The target is the 16S rRNA (guanine(966)-N(2))-methyltransferase RsmD from unclassified Rickettsiales.

Target sequence: MRIISGSLKGRKLFVPKDNKIRPTSDRSKEMIFNTLTTIFTYENITFEDINVLDGCCGTGALGIESLSRGARKTIFADISLSSIKLAKRNCQLLSLHKKSSFLKIDLTSVKNKKFNINLFFLDPPYNLNIYSKILTEIVTKSWISNGAIGVIEIQKNQQIENLDYIEIIKKKKVRNSVFYFIKIRNLFATK

Starting minibinder sequence: MSEEEIEAYSEALKDLHLVPDEEEIKEIVKGGFKNLREYLEEKGYDEEDLKAAVKKIKKARKR

A model of the two together, with the target as the first chain:
């Protein structure tokens, strides 16, 4: 897998050879970031202004692409230590360690933090109920900023839950996956 | 730099869900609470997080 754009364009990520971890395809990554570029233009946002959460990060491909495009920081989060070590290895190989944080954490149960996340990725193997739980936690625990953009990948035969605090901006299909691009309306904003 | 001191810092950072590698933890311990503050600030943590980590490290030192 290669970085598509930015300061690290063309650099490769380390990917495990077994079939248990399947990174986001180059086609999906290209579609995701082309769509984000369009959304950011409408929102008058640049990557240099954003902090990223790569939730369920796997190889770290999406968070790393964001950093290559100029994102300020990425938090790589996963409950699996092996996933965190993989993302950390890729960031170290690319000299991204000062812009990266690595959390071994269950995103369905987090503490209040002011991480000021403006862009987040959720990439399951989880069912849809886990997504709702993660979204509720990161919103109510102040991890994300008002108006943050989220990218959620689910299977083709599933639909995202309609929650009061999300606005669906785009829906993109790639093979057997559907990618929802959402905006968080922070109805639960607290200090 | 003692193994006990490295372990104390490691446990405090683990409570914050952070995963420093061996080189990072040694560099933090080398500079004590000054380096701990800089590390946590760089990772987006605040003074309350620092105070909690310092408290845990002091408790782990056992007197």
């Amino acid at each position: 897998m290669r970085i598509i754009s930015g300061s690290l364009k063309g650099r490769k990520l380390f990917v495990p050879k077994d079939n248990k971890i399947r990174p986001t395809s180059d086609r999906s990554k290209e579609m995701i970031f082309n769509t984000l570029t369009t959304i950011f233009t409408y929102e008058n946002i640049t990557f240099e202004d954003i902090n990223v959460l790569d939730g369920c990060c796997g190889t770290g491909a999406l968070g790393i692409e964001s950093l290559s495009r100029g994102a300020r920081k990425t938090i790589f989060a996963d409950i699996s230590l092996s996933s965190i070590k993989l993302a950390k290895r890729n960031c170290q190989l690319l000299s991204l360690h000062k812009k990266s944080s690595f959390l071994k954490i269950d995103l369905t149960s987090v503490k209040n933090k002011k991480f000021n996340i403006n862009l987040f990725f959720l990439d399951p193997p989880y069912n849809l109920n886990i997504y709702s739980k993660i979204l509720t936690e990161i919103v109510t625990k102040s991890w994300i900023s008002n108006g943050a953009i989220g990218v959620i990948e689910i299977q083709k035969n599933q639909q995202i839950e309609n929650l009061d605090y999300i606005e669906i901006i785009k829906k993109k299909k790639v093979r057997n996956s559907v990618f929802y691009f959402i905006k968080i309306r922070n109805l639960f904003a607290t200090k | 730099m003692s193994e006990e001191e490295i372990e104390a810092y490691s446990e405090a950072l683990k409570d914050l869900h952070l995963v420093p590698d061996e080189e990072e933890i040694k560099e933090i311990v080398k500079g004590g609470f000054k380096n701990l503050r800089e590390y946590l600030e760089e990772k987006g943590y605040d003074e309350e997080d620092l105070k909690a980590a310092v408290k845990k490290i002091k408790k782990a030192r056992k007197r």

All structures and binding outcomes here are computed predictions, not measurements.

The first mutant changes the binder's L to W at position 16 and L to F at position 18. It is predicted to perform worse than the starting design, which remains the working design. Binder L16, in helix 1, only grazes target L103 and K113, while L18, in the following loop, rests against target L103. The mutant cannot be placed reliably, so crowding by the larger rings is only a guess, and neither mutation can be blamed alone.

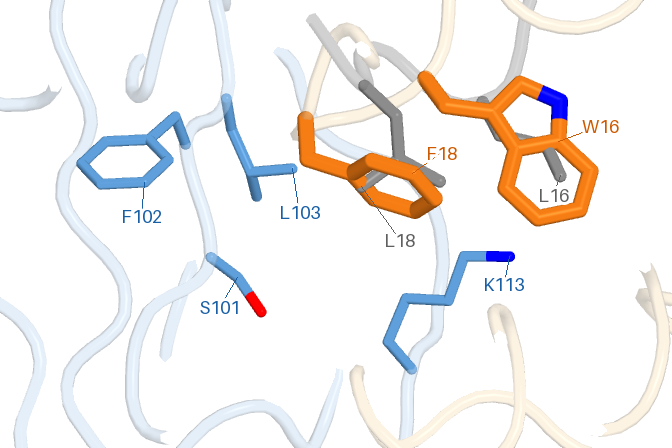
L to W at position 16 and L to F at position 18, overlaid on the earlier pose, with old side chains gray, new ones orange and target S101, F102, L103 and K113 blue. Throughout, dashed lines are the polar contacts of just the one model drawn; a bond that most other predictions lack is treated as absent in the text.

Changing L to E at position 16 yields a binder expected to grip the target far more firmly. Where leucine made only glancing contact, glutamate forms salt bridges with target K111 and K113, suggesting that this spot rewards negative charge. Binder D15 also gains a salt bridge and a backbone hydrogen bond to target K111, and binder E42 settles against target K98. This mutant becomes the working design.

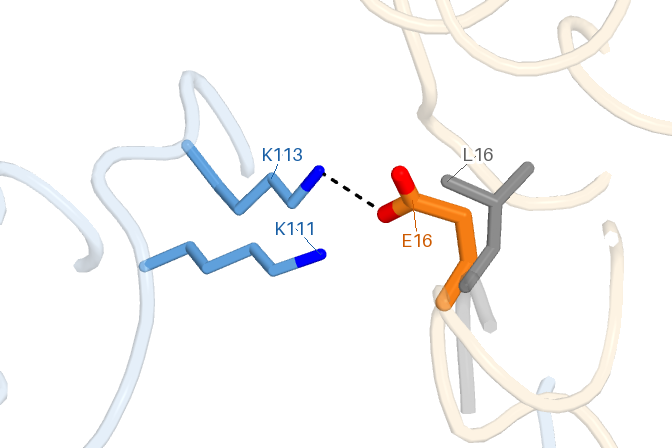
L to E at position 16, with target K111 and K113.

Together, P to V at position 20 and I to V at position 25 are predicted to benefit binding, and both are carried forward. Loop position 20 brushes target K88 before and after, and position 25, in helix 2, has no lasting target contact in either form. Binder Y45 even loses its packing against target K113, so the contacts do not explain the gain.

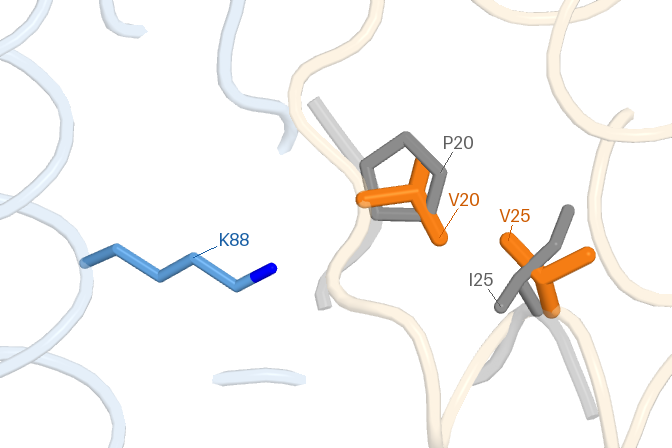
P to V at position 20 and I to V at position 25, with target K88.

With E to Q at position 16, E to D at position 24 and E to T at position 42, predicted binding trails far behind the working design's. Beforehand, binder E16 and E24 form salt bridges with target K113 and K88 respectively, while E42, in helix 3, lies against target K98 and hydrogen bonds through its backbone to target K73. No dependable pose emerges afterward. Lost charge or shorter reach toward these lysines could be responsible.

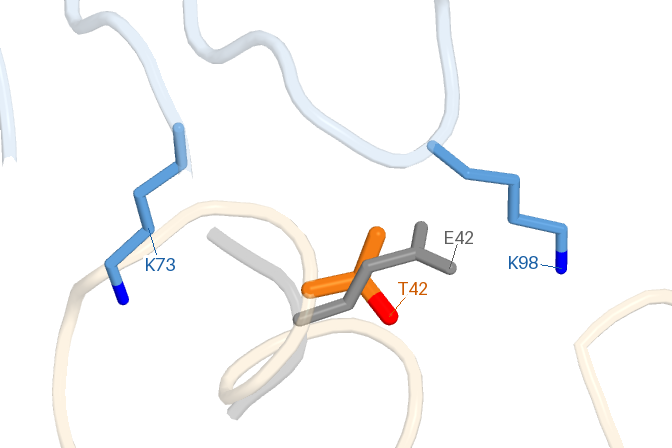
E to T at position 42, with target K73 and K98.

The mutant with D to E at position 49 performs far worse than the working design in the prediction. In helix 4, either acid packs against target K113 and forms a salt bridge with it. The only contact lost is elsewhere, between binder E42 and target K98, which hardly explains so large a drop. Perhaps the longer side chain shifts how the binder sits.

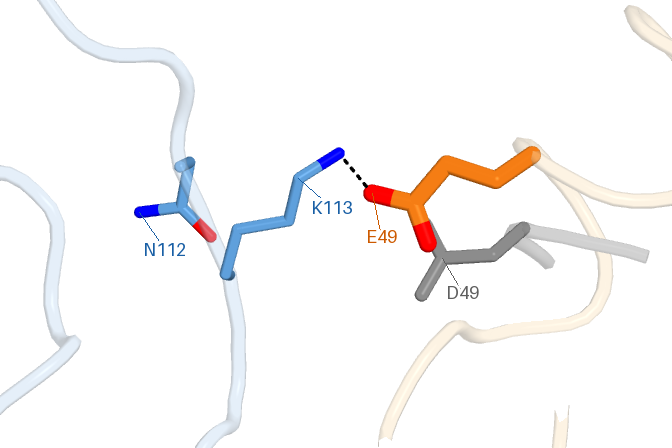
D to E at position 49, with target N112 and K113.

Reverting V to P at position 20 gives a binder modelled to hold the target less firmly. Both residues merely skim target K88. Binder E16 regains a salt bridge to target K111 and Y45 its packing on target K113, but binder V19 and E42 lose packing against target F102 and K98, and binder K43 loses its hydrogen bond to target H97. This isolates a benefit from V20, which stays; proline's ring may constrain the loop unfavorably.

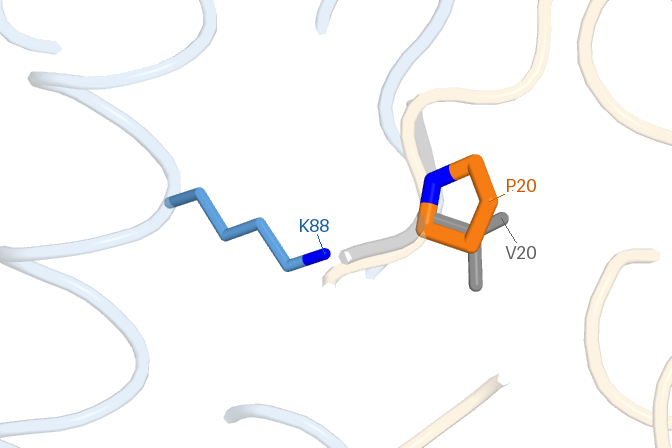
V to P at position 20, with target K88.

Combining E to H at position 16, V to L at position 20 and E to I at position 42 is predicted to be highly detrimental to binding. The mutations remove the acids that meet target K113 and K98 and enlarge the loop residue near target K88. The new complex is too uncertain to read, but a poorer charge match with the lysines is a plausible cause.

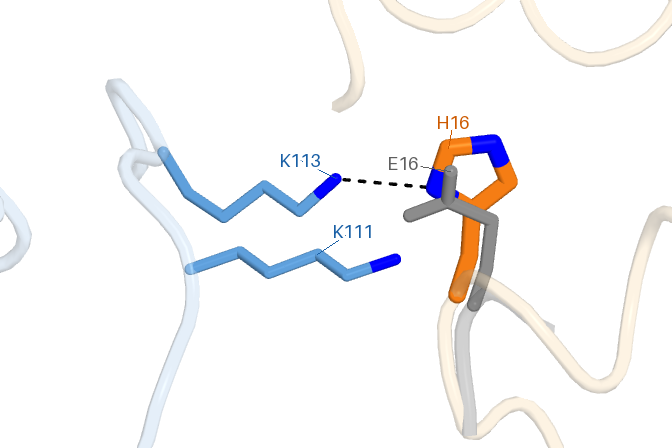
E to H at position 16, with target K111 and K113.

After E to N at position 16 and E to S at position 24, computed binding falls far short of the working design's. Binder N16 only grazes target L103 and K113, and S24 has no consistent partner, so the glutamates' salt bridges to target K113 and K88 are gone. Binder E42 also leaves target K98. Binder D21 picks up a salt bridge to target K88, apparently too little to compensate.

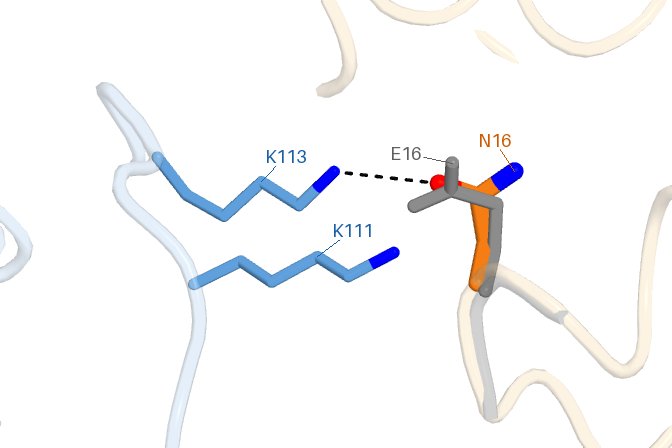
E to N at position 16, with target K111 and K113.

A mutant carrying D to L at position 15 and E to G at position 24 is expected to perform far worse than the working design. Binder D15, in helix 1, hydrogen bonds through its backbone to target K111, and E24 pairs with target K88. Their replacements have no trustworthy pose. Both mutations remove negative charge, and glycine may also loosen helix 2.

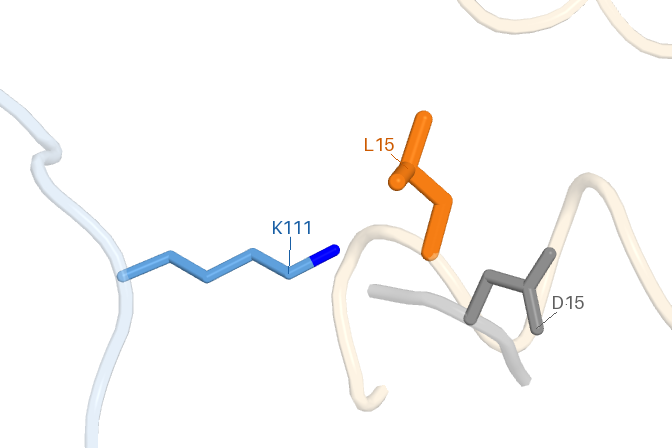
D to L at position 15, with target K111.

Mutating D to L at position 21, K to Y at position 43 and G to W at position 44 yields a far weaker predicted grip. Binder K43, in helix 3, hydrogen bonds to the backbone of target H97 and S100 and sits against S101. The binder's loop residues make only light contact, D21 with target K88 and Q92, and G44 with target K73, K114 and F115. The mutant's placement is unresolved, though tyrosine seems unlikely to reproduce lysine's hydrogen bonds.

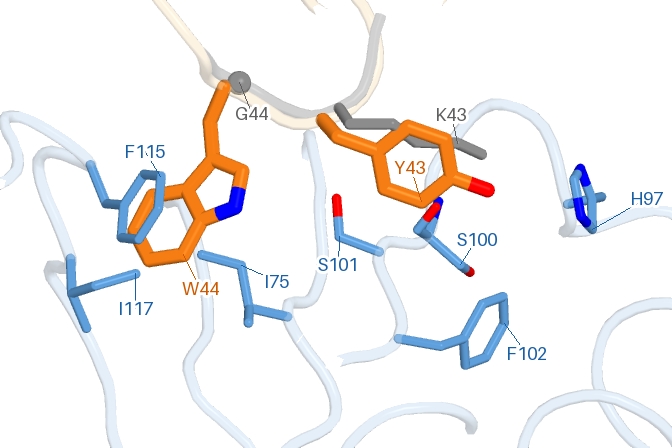
K to Y at position 43 and G to W at position 44, overlaid on the earlier pose, with target residues including H97, S100, S101 and F115.

On its own, V to Q at position 20 is predicted to harm binding severely. Valine has little contact beyond brushing target K88, and the mutant cannot be positioned with confidence, so contacts offer no explanation. Since proline also does worse here, the branched valine may help hold the loop in an extended shape that presents binder V19 to the target.

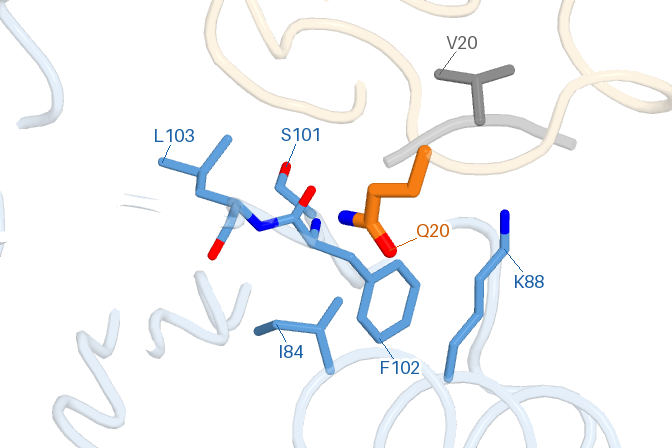
V to Q at position 20, overlaid on the earlier pose, with target residues including I84, K88 and F102.

With E to A at position 24, E to K at position 42 and D to S at position 49, modelled binding lags far behind the working design's. The original acids contact target K88, K98 and K113 respectively. No reliable structure shows what replaces those contacts, but removing the acids and introducing a positive charge would be expected to suit this lysine-rich surface poorly.

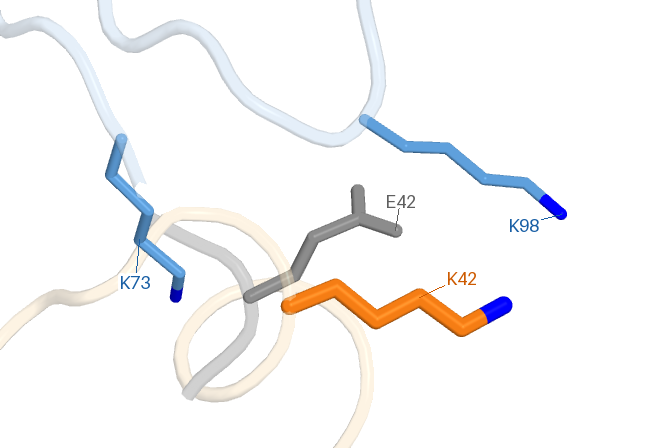
E to K at position 42, overlaid on the earlier pose, with target K73 and K98.

The mutant with E to V at position 24 and K to R at position 43 is computed to fare far worse than the working design. Its pose is uncertain. Valine cannot keep the salt bridge to target K88, and arginine, though still positive, may not fit where lysine meets the backbone of target H97 and S100. Either mutation could account for the loss.

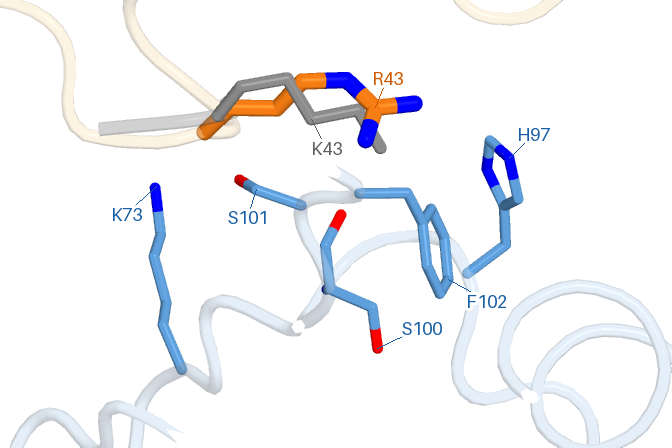
K to R at position 43, overlaid on the earlier pose, with target residues including H97, S100 and S101.

Changing D to A at position 46, L to F at position 50 and K to R at position 62 yields a binder predicted to grip more firmly, and it becomes the working design. Loop residue D46 grazes target K114, whereas alanine has no persistent contact; positions 50 and 62, in helix 4, have none before or after. Binder Y45 regains its packing against target K113. The benefit may be indirect, through the binder's own packing, and cannot be assigned to any one mutation.

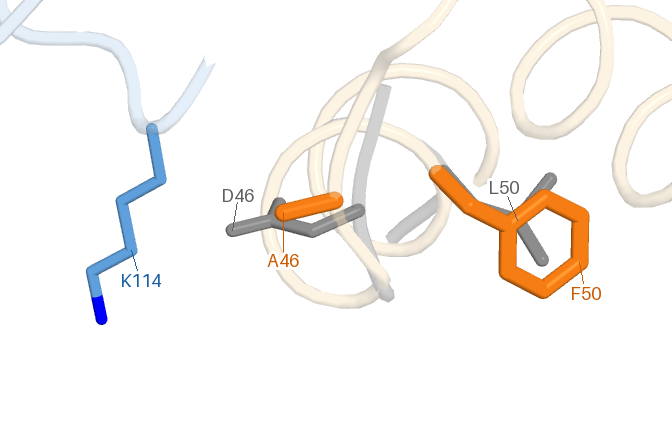
D to A at position 46 and L to F at position 50, with target K114.

Applied together, G to Y at position 44 and D to N at position 49 are predicted to be strongly detrimental. Tyrosine packs against target L103, K113 and F115, where glycine made only light contact. Asparagine touches target K113 and forms hydrogen bonds with it and the backbone of K114, but gives up the salt bridge. Binder E41 also loses its backbone hydrogen bond to target K73. The added contacts seem not to repay the lost charge or the loop's lost glycine flexibility.

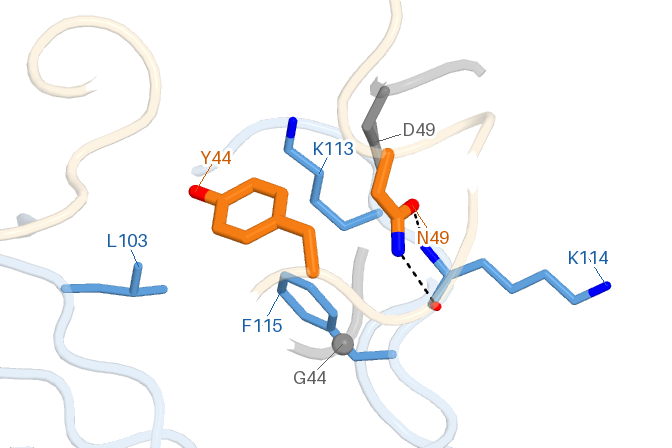
G to Y at position 44 and D to N at position 49, with target L103, K113, K114 and F115.

With V to I at each of positions 19, 25 and 29, predicted binding trails that of the working design. Binder I19 keeps valine's packing against target L81, I84 and K104 and its backbone pairing with F102, but loses the packing on F102 and the hydrogen bond to K88. Positions 25 and 29, in helix 2, still make no steady contact, while binder K56 comes near the like-charged target K111. Isoleucine may be too large at position 19, though it is not tested alone.

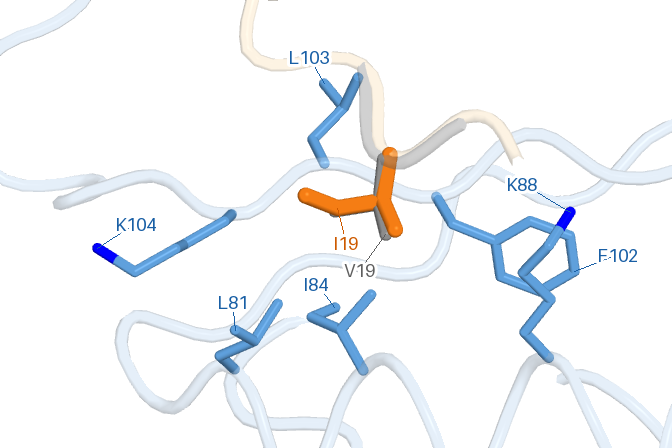
V to I at position 19, with target L81, I84, K88, F102, L103 and K104.

The best design overall carries L to E at position 16, P to V at position 20, I to V at position 25, D to A at position 46, L to F at position 50 and K to R at position 62. Its interface is confidently modelled, and it is predicted to bind far better than the start.

Final sequence: MSEEEIEAYSEALKDEHLVVDEEEVKEIVKGGFKNLREYLEEKGYAEEDFKAAVKKIKKARRR

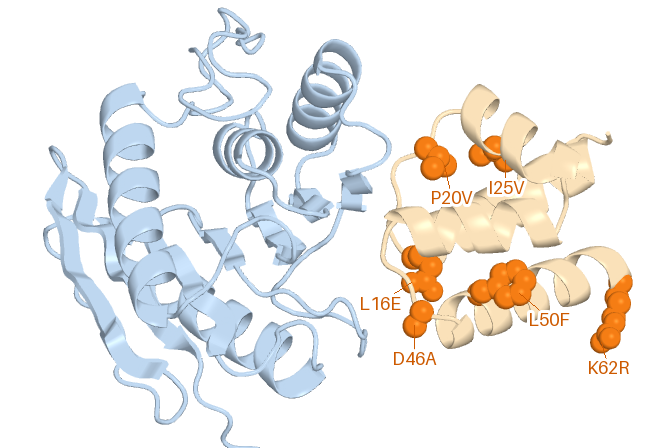
The final complex, with the target pale blue, the binder pale orange and side chains that differ from the start as orange spheres.

Above all, the predictions favor acids facing this target's lysines. Binder E16 and D49 pair with target K113, E24 with target K88 and E48 with target K114, while E42 lies against target K98. The clearest evidence is for glutamate over leucine at position 16 and aspartate over glutamate at position 49, so length appears to matter as well as charge. Every mutant replacing binder E24 or E42 does far worse, although always alongside other mutations.

The favored design also lays its loop along a target strand: binder H17 and V19 pair backbone to backbone with target K104 and F102, and binder L18 covers target L103. Modest aliphatic side chains appear to suit this loop, with leucine at position 18 and valine at 19 and 20. Further along, the best design keeps a lysine at position 43 to hydrogen bond with the target's backbone, a glycine at 44 and a tyrosine at 45 against target K113 and F115.

The predictions argue against neutralizing or reversing the salt-bridging acids, against proline or glutamine at position 20 and, less certainly, against added bulk at positions 16, 18, 19, 43 and 44. Positions with little target contact remain worth varying, provided the acids and the loop's backbone pairing are preserved.